# Design review: a nanobody against an Opisthorchiidae MD-2-related protein

Target, an MD-2-related lipid-recognition domain-containing protein from Opisthorchiidae: MKSLSLLLCSVIIYTSDFADAVSFGDCGSTNVVVTAVDVFPCDRDPCTLVKGTSVNIRIQFVALARIIGGEARVESSFDGEPTTIPFLPNGVCSKLRPPCPIQPGQTYIYSNTVVVPDELRTGLLYVEWKLLNSNMVPFLCVEILVRIVEAPRSS

Starting nanobody: QWQLVESGGGLVQAGGSLRLSCTASGFTLSSYINGWYRQTAGNEREWVAFITPEGGTFYADSVKGRFTISRDNAKNTVYLQMNSLKPEDTAVYYCAAYVDIPRGGRRRRVPYWGQGTPVTVSS

Here is the predicted structure of the unmutated complex.
């Protein structure tokens, strides 16, 4: 009786966790598998990002091929209009642990902190975070839904 | 209703072998990347192996040469053959499939998990 109840609870919990992972999708990764995406700070889904504040993204992936890293590119879209979000430094290898070159069968963490641009539209928008190889071809694509808000008026 | 069910875990002496199975229902495993992960108490899940739709296989350094991932498409089942087991291999083993979910003309890939099967390797 008790062991059966615990098993059913465990299964339910795991399937609920899959629903949270759907908020962070893979939008076209090649030669890698994205295994986790974390956004900090984030206290709800979708994450609320405050203009002018710092946000950390952490992307864990396993490489399926050798990859020479290039630059990262971040794009947002609202109502079908893509907008590039510029940031520097945008090199992949300086944000990667373990460092480049990327070897097959190894797990990597890309971690970067960017400031939410003031020029973004407020409201819900999709953000695509792409990692490009040295030939400017995307090898990793992560899509997240976020809510952009103005900074609160404290003064 | 989609389901992944792992089986084949248990207690085994160091140096022994186990074969884990993961059977999918409601979807076709060979359409997606399949994987095995493992987790010990208090730690995050650790990647063990992947198999691609094309049949390519990849292994974490800690298991290379000892573990083999394979898939039987007719049975809709992915396997992890674990040989030369060590006490360090003691964990709950999870099967995963990286499933594409359509969203308004774009695709998202997300991991779909099984319930886990415990493996204990005694010294």
């Amino acid at each position: 009786m008790k062991s059966l109840s615990l098993l059913l609870c465990s299964v339910i919990i795991y399937t609920s966790d899959f629903a949270d992972a759907v908020s962070f999708g893979d939008c076209g990764s090649t030669n890698v598998v994205v295994t986790a995406v974390d956004v900090f700070p984030c206290d709800r889904d979708p994450c609320t990002l405050v203009k002018g504040t710092s946000v950390n993204i952490r992307i864990q992936f396993v490489a399926l091929a050798r990859i020479i890293g290039g630059e990262a590119r971040v794009e947002s879209s609202f109502d079908g209009e893509p907008t590039t979000i510029p940031f520097l430094p945008n090199g992949v290898c300086s944000k990667l642990r373990p460092p480049c070159p990327i070897q097959p069968g190894q797990t990597y963490i890309y971690s970067n902190t960017v400031v939410v641009p003031d020029e973004l539209r407020t409201g819900l928008l999709y953000v695509e975070w792409k990692l490009l190889n040295s030939n400017m071809v995307p090898f990793l694509c992560v899509e997240i839904l976020v809510r952009i808000v103005e900074a609160p008026r404290s003064s | 209703q989609w389901q992944l069910v792992e089986s084949g875990g248990g207690l085994v002496q160091a140096g022994g072998s186990l074969r884990l199975s993961c059977t999918a229902s409601g979807f076709t495993l060979s359409s997606y990347i399949n994987g095995w992960y493992r987790q010990t108490a208090g730690n995050e899940r650790e990647w063990v192996a992947f198999i691609t739709p094309e049949g390519g296989t990849f292994y974490a350094d800690s298991v290379k040469g000892r573990f083999t991932i394979s898939r039987d498409n007719a049975k809709n089942t992915v396997y992890l053959q674990m040989n030369s087991l060590k006490p360090e291999d003691t964990a709950v083993y999870y099967c995963a499939a990286y499933v594409d979910i359509p969203r308004g003309g774009r695709r998202r890939r997300v991991p779909y998990w099984g319930q886990g099967t415990p493996v204990t390797v005694s010294s």

The site has a hydrophobic part and a polar part. Binder I33, W47, F50, F58 and Y98 cover a patch formed by target V33, V62 and L64, with binder Y37 alongside on target T35. The binder's arginine-rich CDR3 loop meets a region that includes the acidic target residues D26 and E143. Numbering is sequential along each chain.

All structures and effects on binding here are computed, and none has been tested by experiment. Each mutant is compared with the baseline, the best design up to that point.

## CDR3 and the polar region

The first mutant combines R107D and R109Q. Binder R107 only grazes target D26 and C27, while R109 lies against target D26 and shares a backbone hydrogen bond with it. Predicted affinity decreases sharply. No reliable binding position emerges, perhaps because the loop loses positive charge beside an acidic surface.

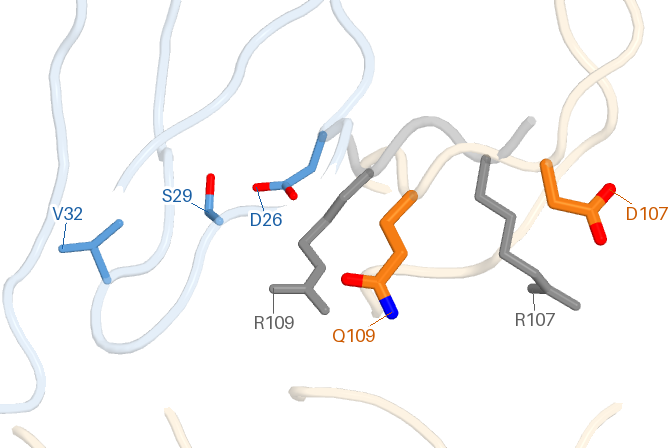
R109Q and R107D with target D26, S29 and V32; old side chains are gray, new ones orange and target residues blue. Only one of the repeated predictions is pictured each time, with dashes for its possible hydrogen bonds; the text follows the consensus of the predictions, so the two can differ.

Y98V and R109T replace the tyrosine resting on target V33 and the arginine on target D26. The pair comes out far behind in the prediction, with no dependable placement. Both new side chains are shorter and may cover too little surface, but their effects cannot be separated.

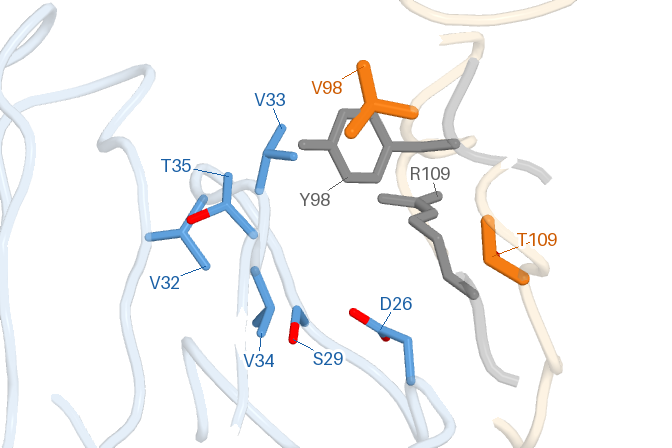
R109T and Y98V with target D26, S29 and V32 through T35.

G55D alters a CDR2 position with no lasting target contact, and R106K replaces an arginine that leans on target Y126 and forms a salt bridge with target E143. Together they are expected to help, and both enter the baseline. The binder shifts, and K106 pairs with target E128, while D55 makes no regular contact. The new salt bridge may contribute, though neither change is tested alone here.

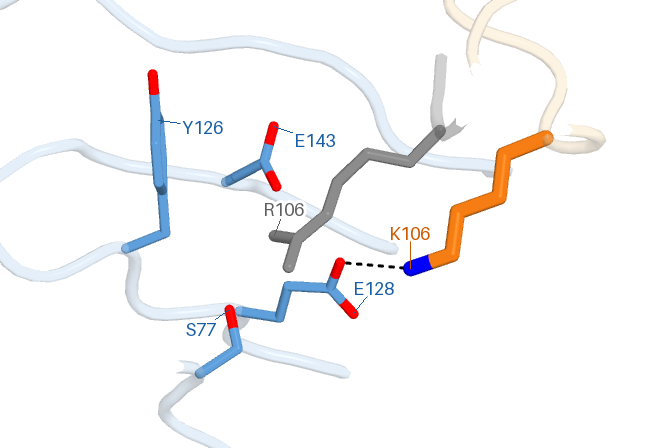
R106K with target S77, Y126, E128 and E143.

P102R, R108Y and P111T come together in CDR3. Neither proline keeps contact with the target, whereas R108 touches target C27 and pairs with target E143. Predicted affinity increases, and all three are carried forward. Y108 stays against target C27, and in the shifted complex binder R107 and R109 gain hydrogen bonds to the backbone of target G28 and S29, respectively. R102 and T111 find no stable partner. The loop may fit better as a whole, offsetting the lost salt bridge.

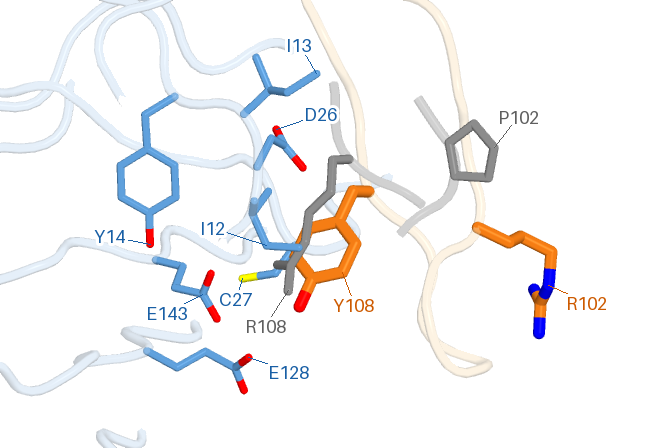
R108Y and P102R with target I12 through Y14, D26, C27, E128 and E143.

## CDR2 at the rim of the patch

F58Y adds a hydroxyl to a ring that sits on target L64 and P104. The result is a predicted loss, so F58 stays. Y58 still touches target L64 and hydrogen-bonds to its backbone, but it leaves target P104, and as the binder moves, its R107 loses target G28. The new bond apparently does not repay the contacts given up.

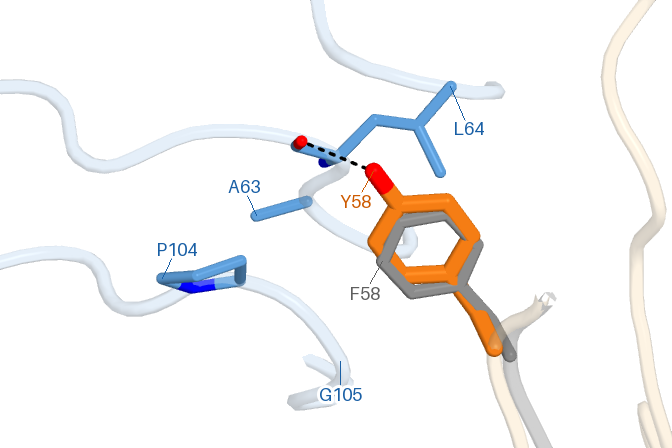
F58Y with target A63, L64, P104 and G105.

## CDR3 positions 106 to 111

T111Q lengthens a side chain with no consistent target contact. Predicted affinity is essentially unchanged, and the baseline keeps T111. The binder shifts and Q111 brushes target T15 and V34, probably too lightly to matter.

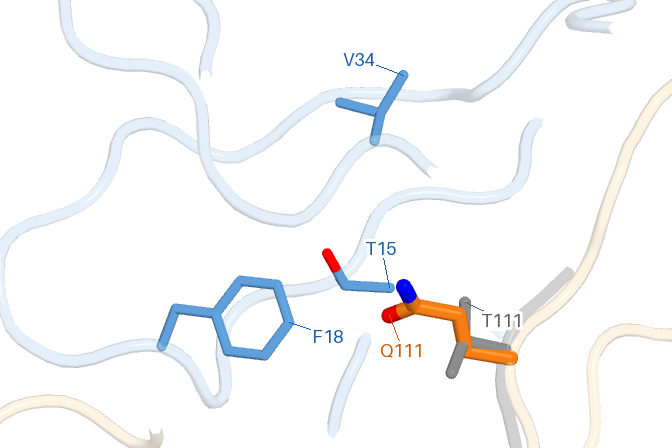
T111Q with target T15, F18 and V34.

K106E reverses the charge of the lysine paired with target E128. This is expected to hurt badly and is dropped. E106 lies against target Y126 and hydrogen-bonds to it, but the salt bridge is gone. The shifted binder also loses the contacts of F58 with target P104 and of R107 with target G28. Repulsion from target E128 and E143 is a likely cause.

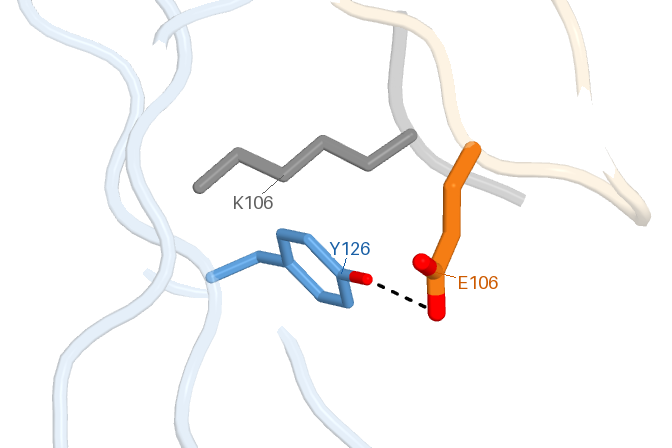
K106E with target Y126, the old binder superposed on the new pose.

F50Y, K106Y and R107H span both parts of the site. Binder F50 covers target V33, V62 and L64, K106 pairs with target E128, and R107 hydrogen-bonds to the backbone of target G28 and S29. The predicted loss is large, and the model cannot place this mutant with confidence. A hydroxyl in the hydrophobic patch, reduced positive charge in CDR3, or both could be responsible.

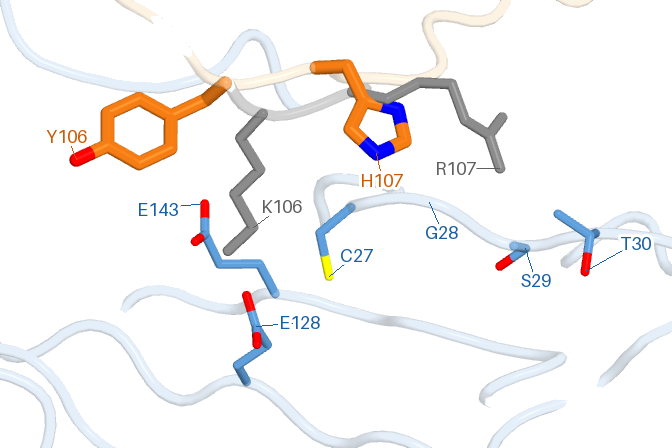
R107H and K106Y, superposed on the earlier pose, with target C27 through T30, E128 and E143.

## The hydrophobic patch around target V33

Y98R puts an arginine where the tyrosine contacts target V33. Predicted affinity decreases steeply, and no convincing complex forms. A flexible, charged side chain is presumably a poor substitute for a ring against valine, even though positive charge suits other parts of CDR3.

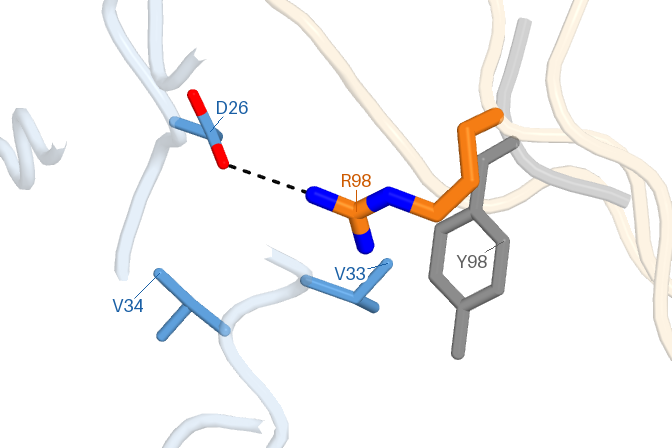
Y98R with target D26, V33 and V34.

I33L, F50I and Y98M replace three residues that all touch target V33. I33 also reaches target L64, and F50 reaches target V62 and L64. The mutant comes out behind in the prediction. L33 retains only target L64, while I50 and M98 touch only target V33. A shift brings binder W47 onto target T35 and F58 onto target G105, but this seems not to make up for thinner coverage of the patch.

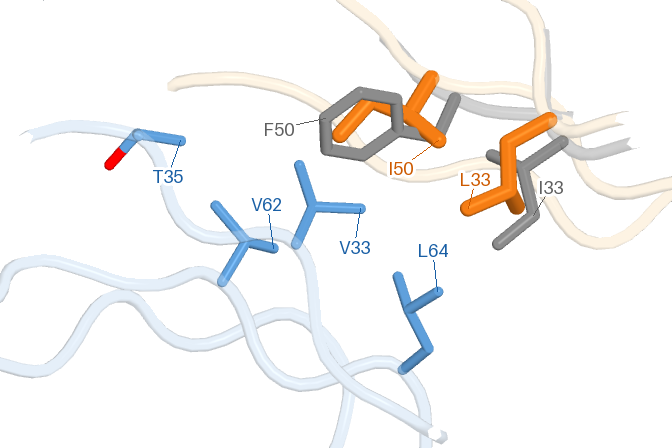
F50I and I33L with target V33, T35, V62 and L64.

## CDR2 near target L64, with CDR3

T52R, R107E and T111L are made together. Binder T52 skims target L64, R107 bonds to the backbone of target G28 and S29, and T111 has no regular partner. The combination is expected to hurt greatly, and its binding position is uncertain. A negative charge at 107 may be unwelcome near target D26, as it may be in the R107D mutant, although the bulky R52 could also interfere.

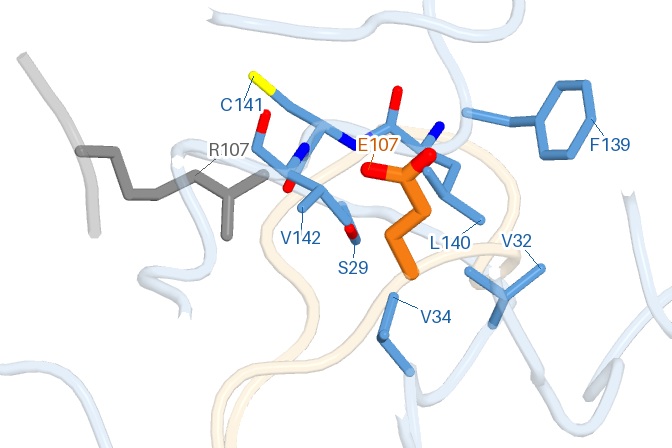
R107E, superposed on the earlier pose, with target S29, V32, V34 and F139 through V142.

F58E and K106V exchange the ring on target L64 and P104 for glutamate, and the lysine at target E128 for valine. A large predicted loss follows, with no trustworthy structure to inspect. Either change could explain it, since glutamate suits a nonpolar surface poorly and valine cannot form a salt bridge.

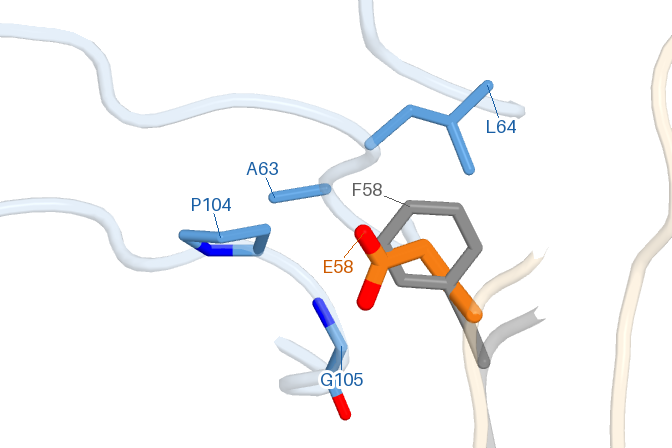
F58E with target A63, L64, P104 and G105.

T52N swaps the threonine that skims target L64 for a more polar residue. It comes out ahead in the prediction and joins the baseline. N52 has no persistent target contact, but the binder shifts and its F58 extends onto target G105. The benefit may therefore be indirect, and the contacts do not fully explain it.

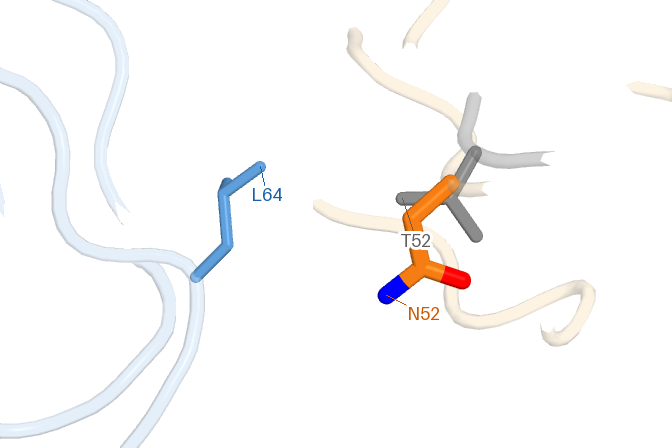
T52N with target L64.

## Along CDR3

Y98I replaces the ring on target V33 with a branched aliphatic side chain. Predicted affinity decreases greatly, so Y98 remains. I98 still touches target V33, which leaves the loss unexplained by contacts alone. Given the valine, arginine and methionine mutants, the position probably needs tyrosine's size or shape as well as a nonpolar surface.

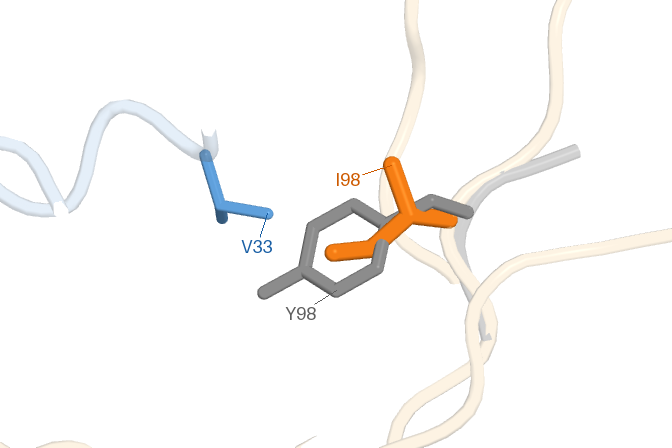
Y98I with target V33, the old binder superposed on the new pose.

I101G removes a side chain that has no sustained contact with the target. The prediction is about level, and I101 is kept. G101 also lacks a partner, and in the shifted complex binder R107 loses its bond to target G28 while Y108 leaves target C27. Those particular contacts appear dispensable in this setting.

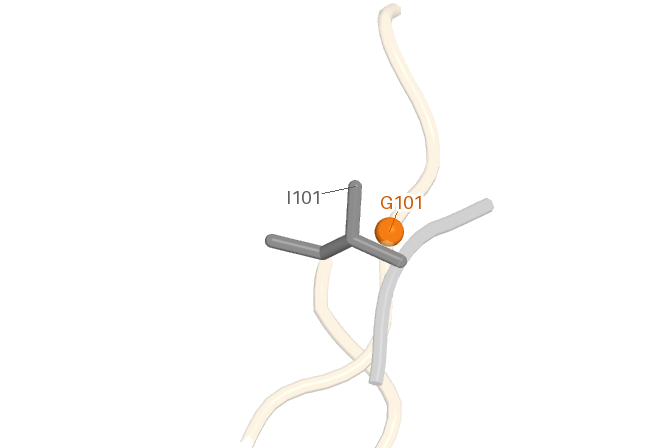
I101G, with no target residue near enough to draw.

K106R and T111D restore arginine at the position paired with target E128 and put an acid at one with no steady partner. They are expected to make little difference, and neither is adopted. R106 keeps the salt bridge, though it comes near the like charge of target K130, and D111 stays unengaged. Either basic residue seems workable at 106.

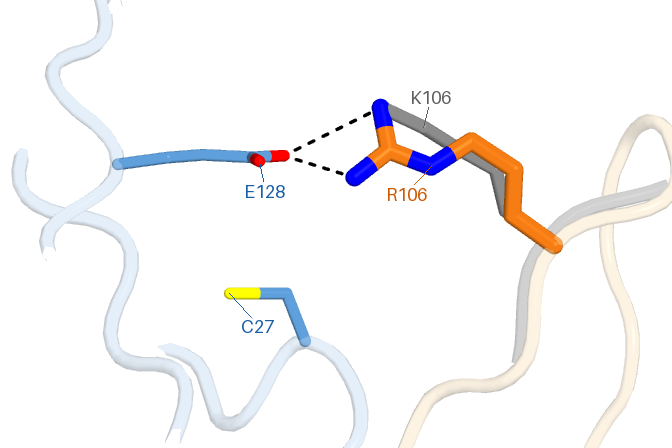
K106R with target C27 and E128.

## CDR2 positions 50 to 58

F50W and F58E change the ring on target V33, V62 and L64 and the ring on target L64, P104 and G105. In the prediction this mutant falls far behind and has no well-defined binding position. Tryptophan may crowd the patch, and glutamate may again be mismatched at its rim, but neither effect is isolated.

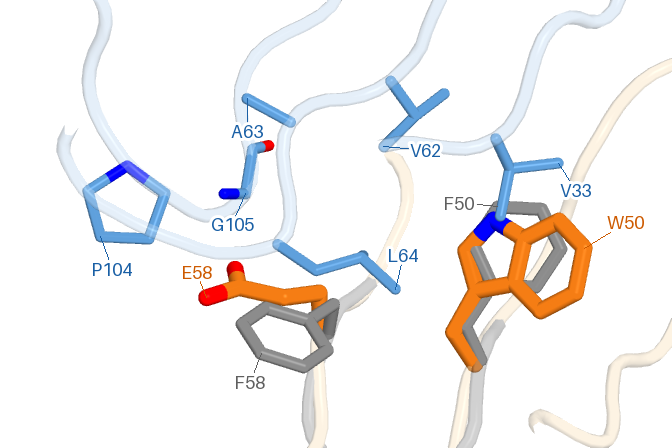
F50W and F58E, superposed on the earlier pose, with target V33, V62 through L64, P104 and G105.

D55G returns a residue without regular target contact to its starting identity. Predicted affinity holds about steady, and the baseline retains D55. G55 is equally uninvolved, which suggests that the aspartate contributes little at this stage.

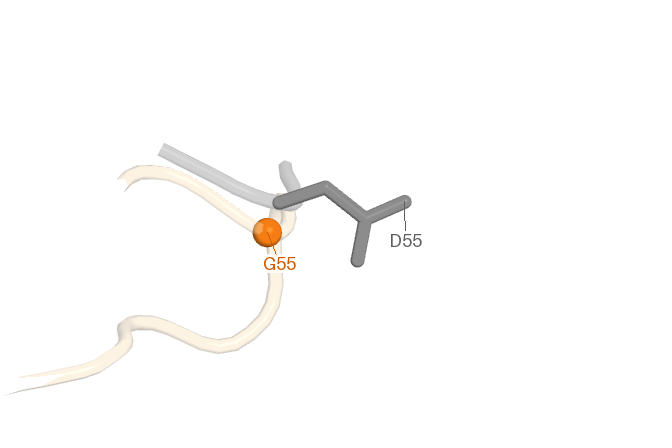
D55G, with no target residue near enough to draw.

## What the target favors

The best design carries T52N, G55D, P102R, R106K, R108Y and P111T. It comes out far ahead of the start in the prediction, and its interface is modeled with confidence.

Final nanobody: QWQLVESGGGLVQAGGSLRLSCTASGFTLSSYINGWYRQTAGNEREWVAFINPEDGTFYADSVKGRFTISRDNAKNTVYLQMNSLKPEDTAVYYCAAYVDIRRGGKRYRVTYWGQGTPVTVSS

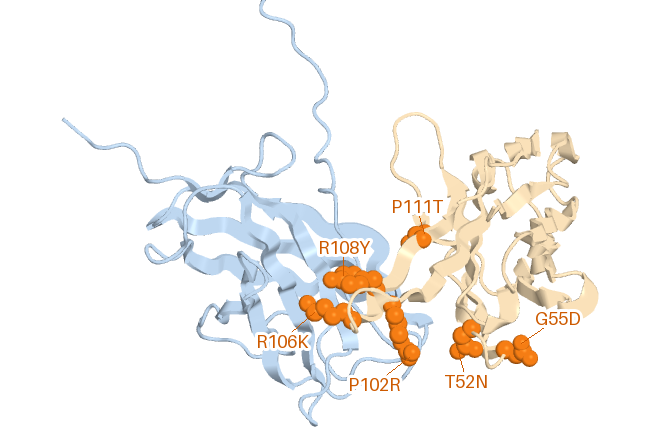
The final complex, with the target pale blue, the binder pale orange and side chains that differ from the start as orange spheres.

The predictions favor broad, largely aromatic coverage of the hydrophobic patch. Binder F50 spans target V33, V62 and L64, supported by I33, while Y98 sits on target V33 and F58 covers target L64, P104 and G105. In the framework, binder Y37 meets target T35, and W47 touches target V62 and hydrogen-bonds to target T107; neither position is varied here.

In the polar region, they favor a positively charged CDR3. Binder position 106 does best with lysine or arginine facing target E128. Binder R107 hydrogen-bonds to the backbone of target G28, R109 does so at target D26, S29 and V32, and Y108 rests on target C27 and E143. Away from direct contact, asparagine is preferred to threonine at binder position 52, while positions 55, 101 and 111 appear tolerant.

The clearest predicted liabilities in the binder are replacing Y98, placing an acid at 106 and adding a hydroxyl to F58. Acids at 58 or 107 and substitutions of F50 or R109 also look unfavorable, although that evidence comes only from mutants with several changes.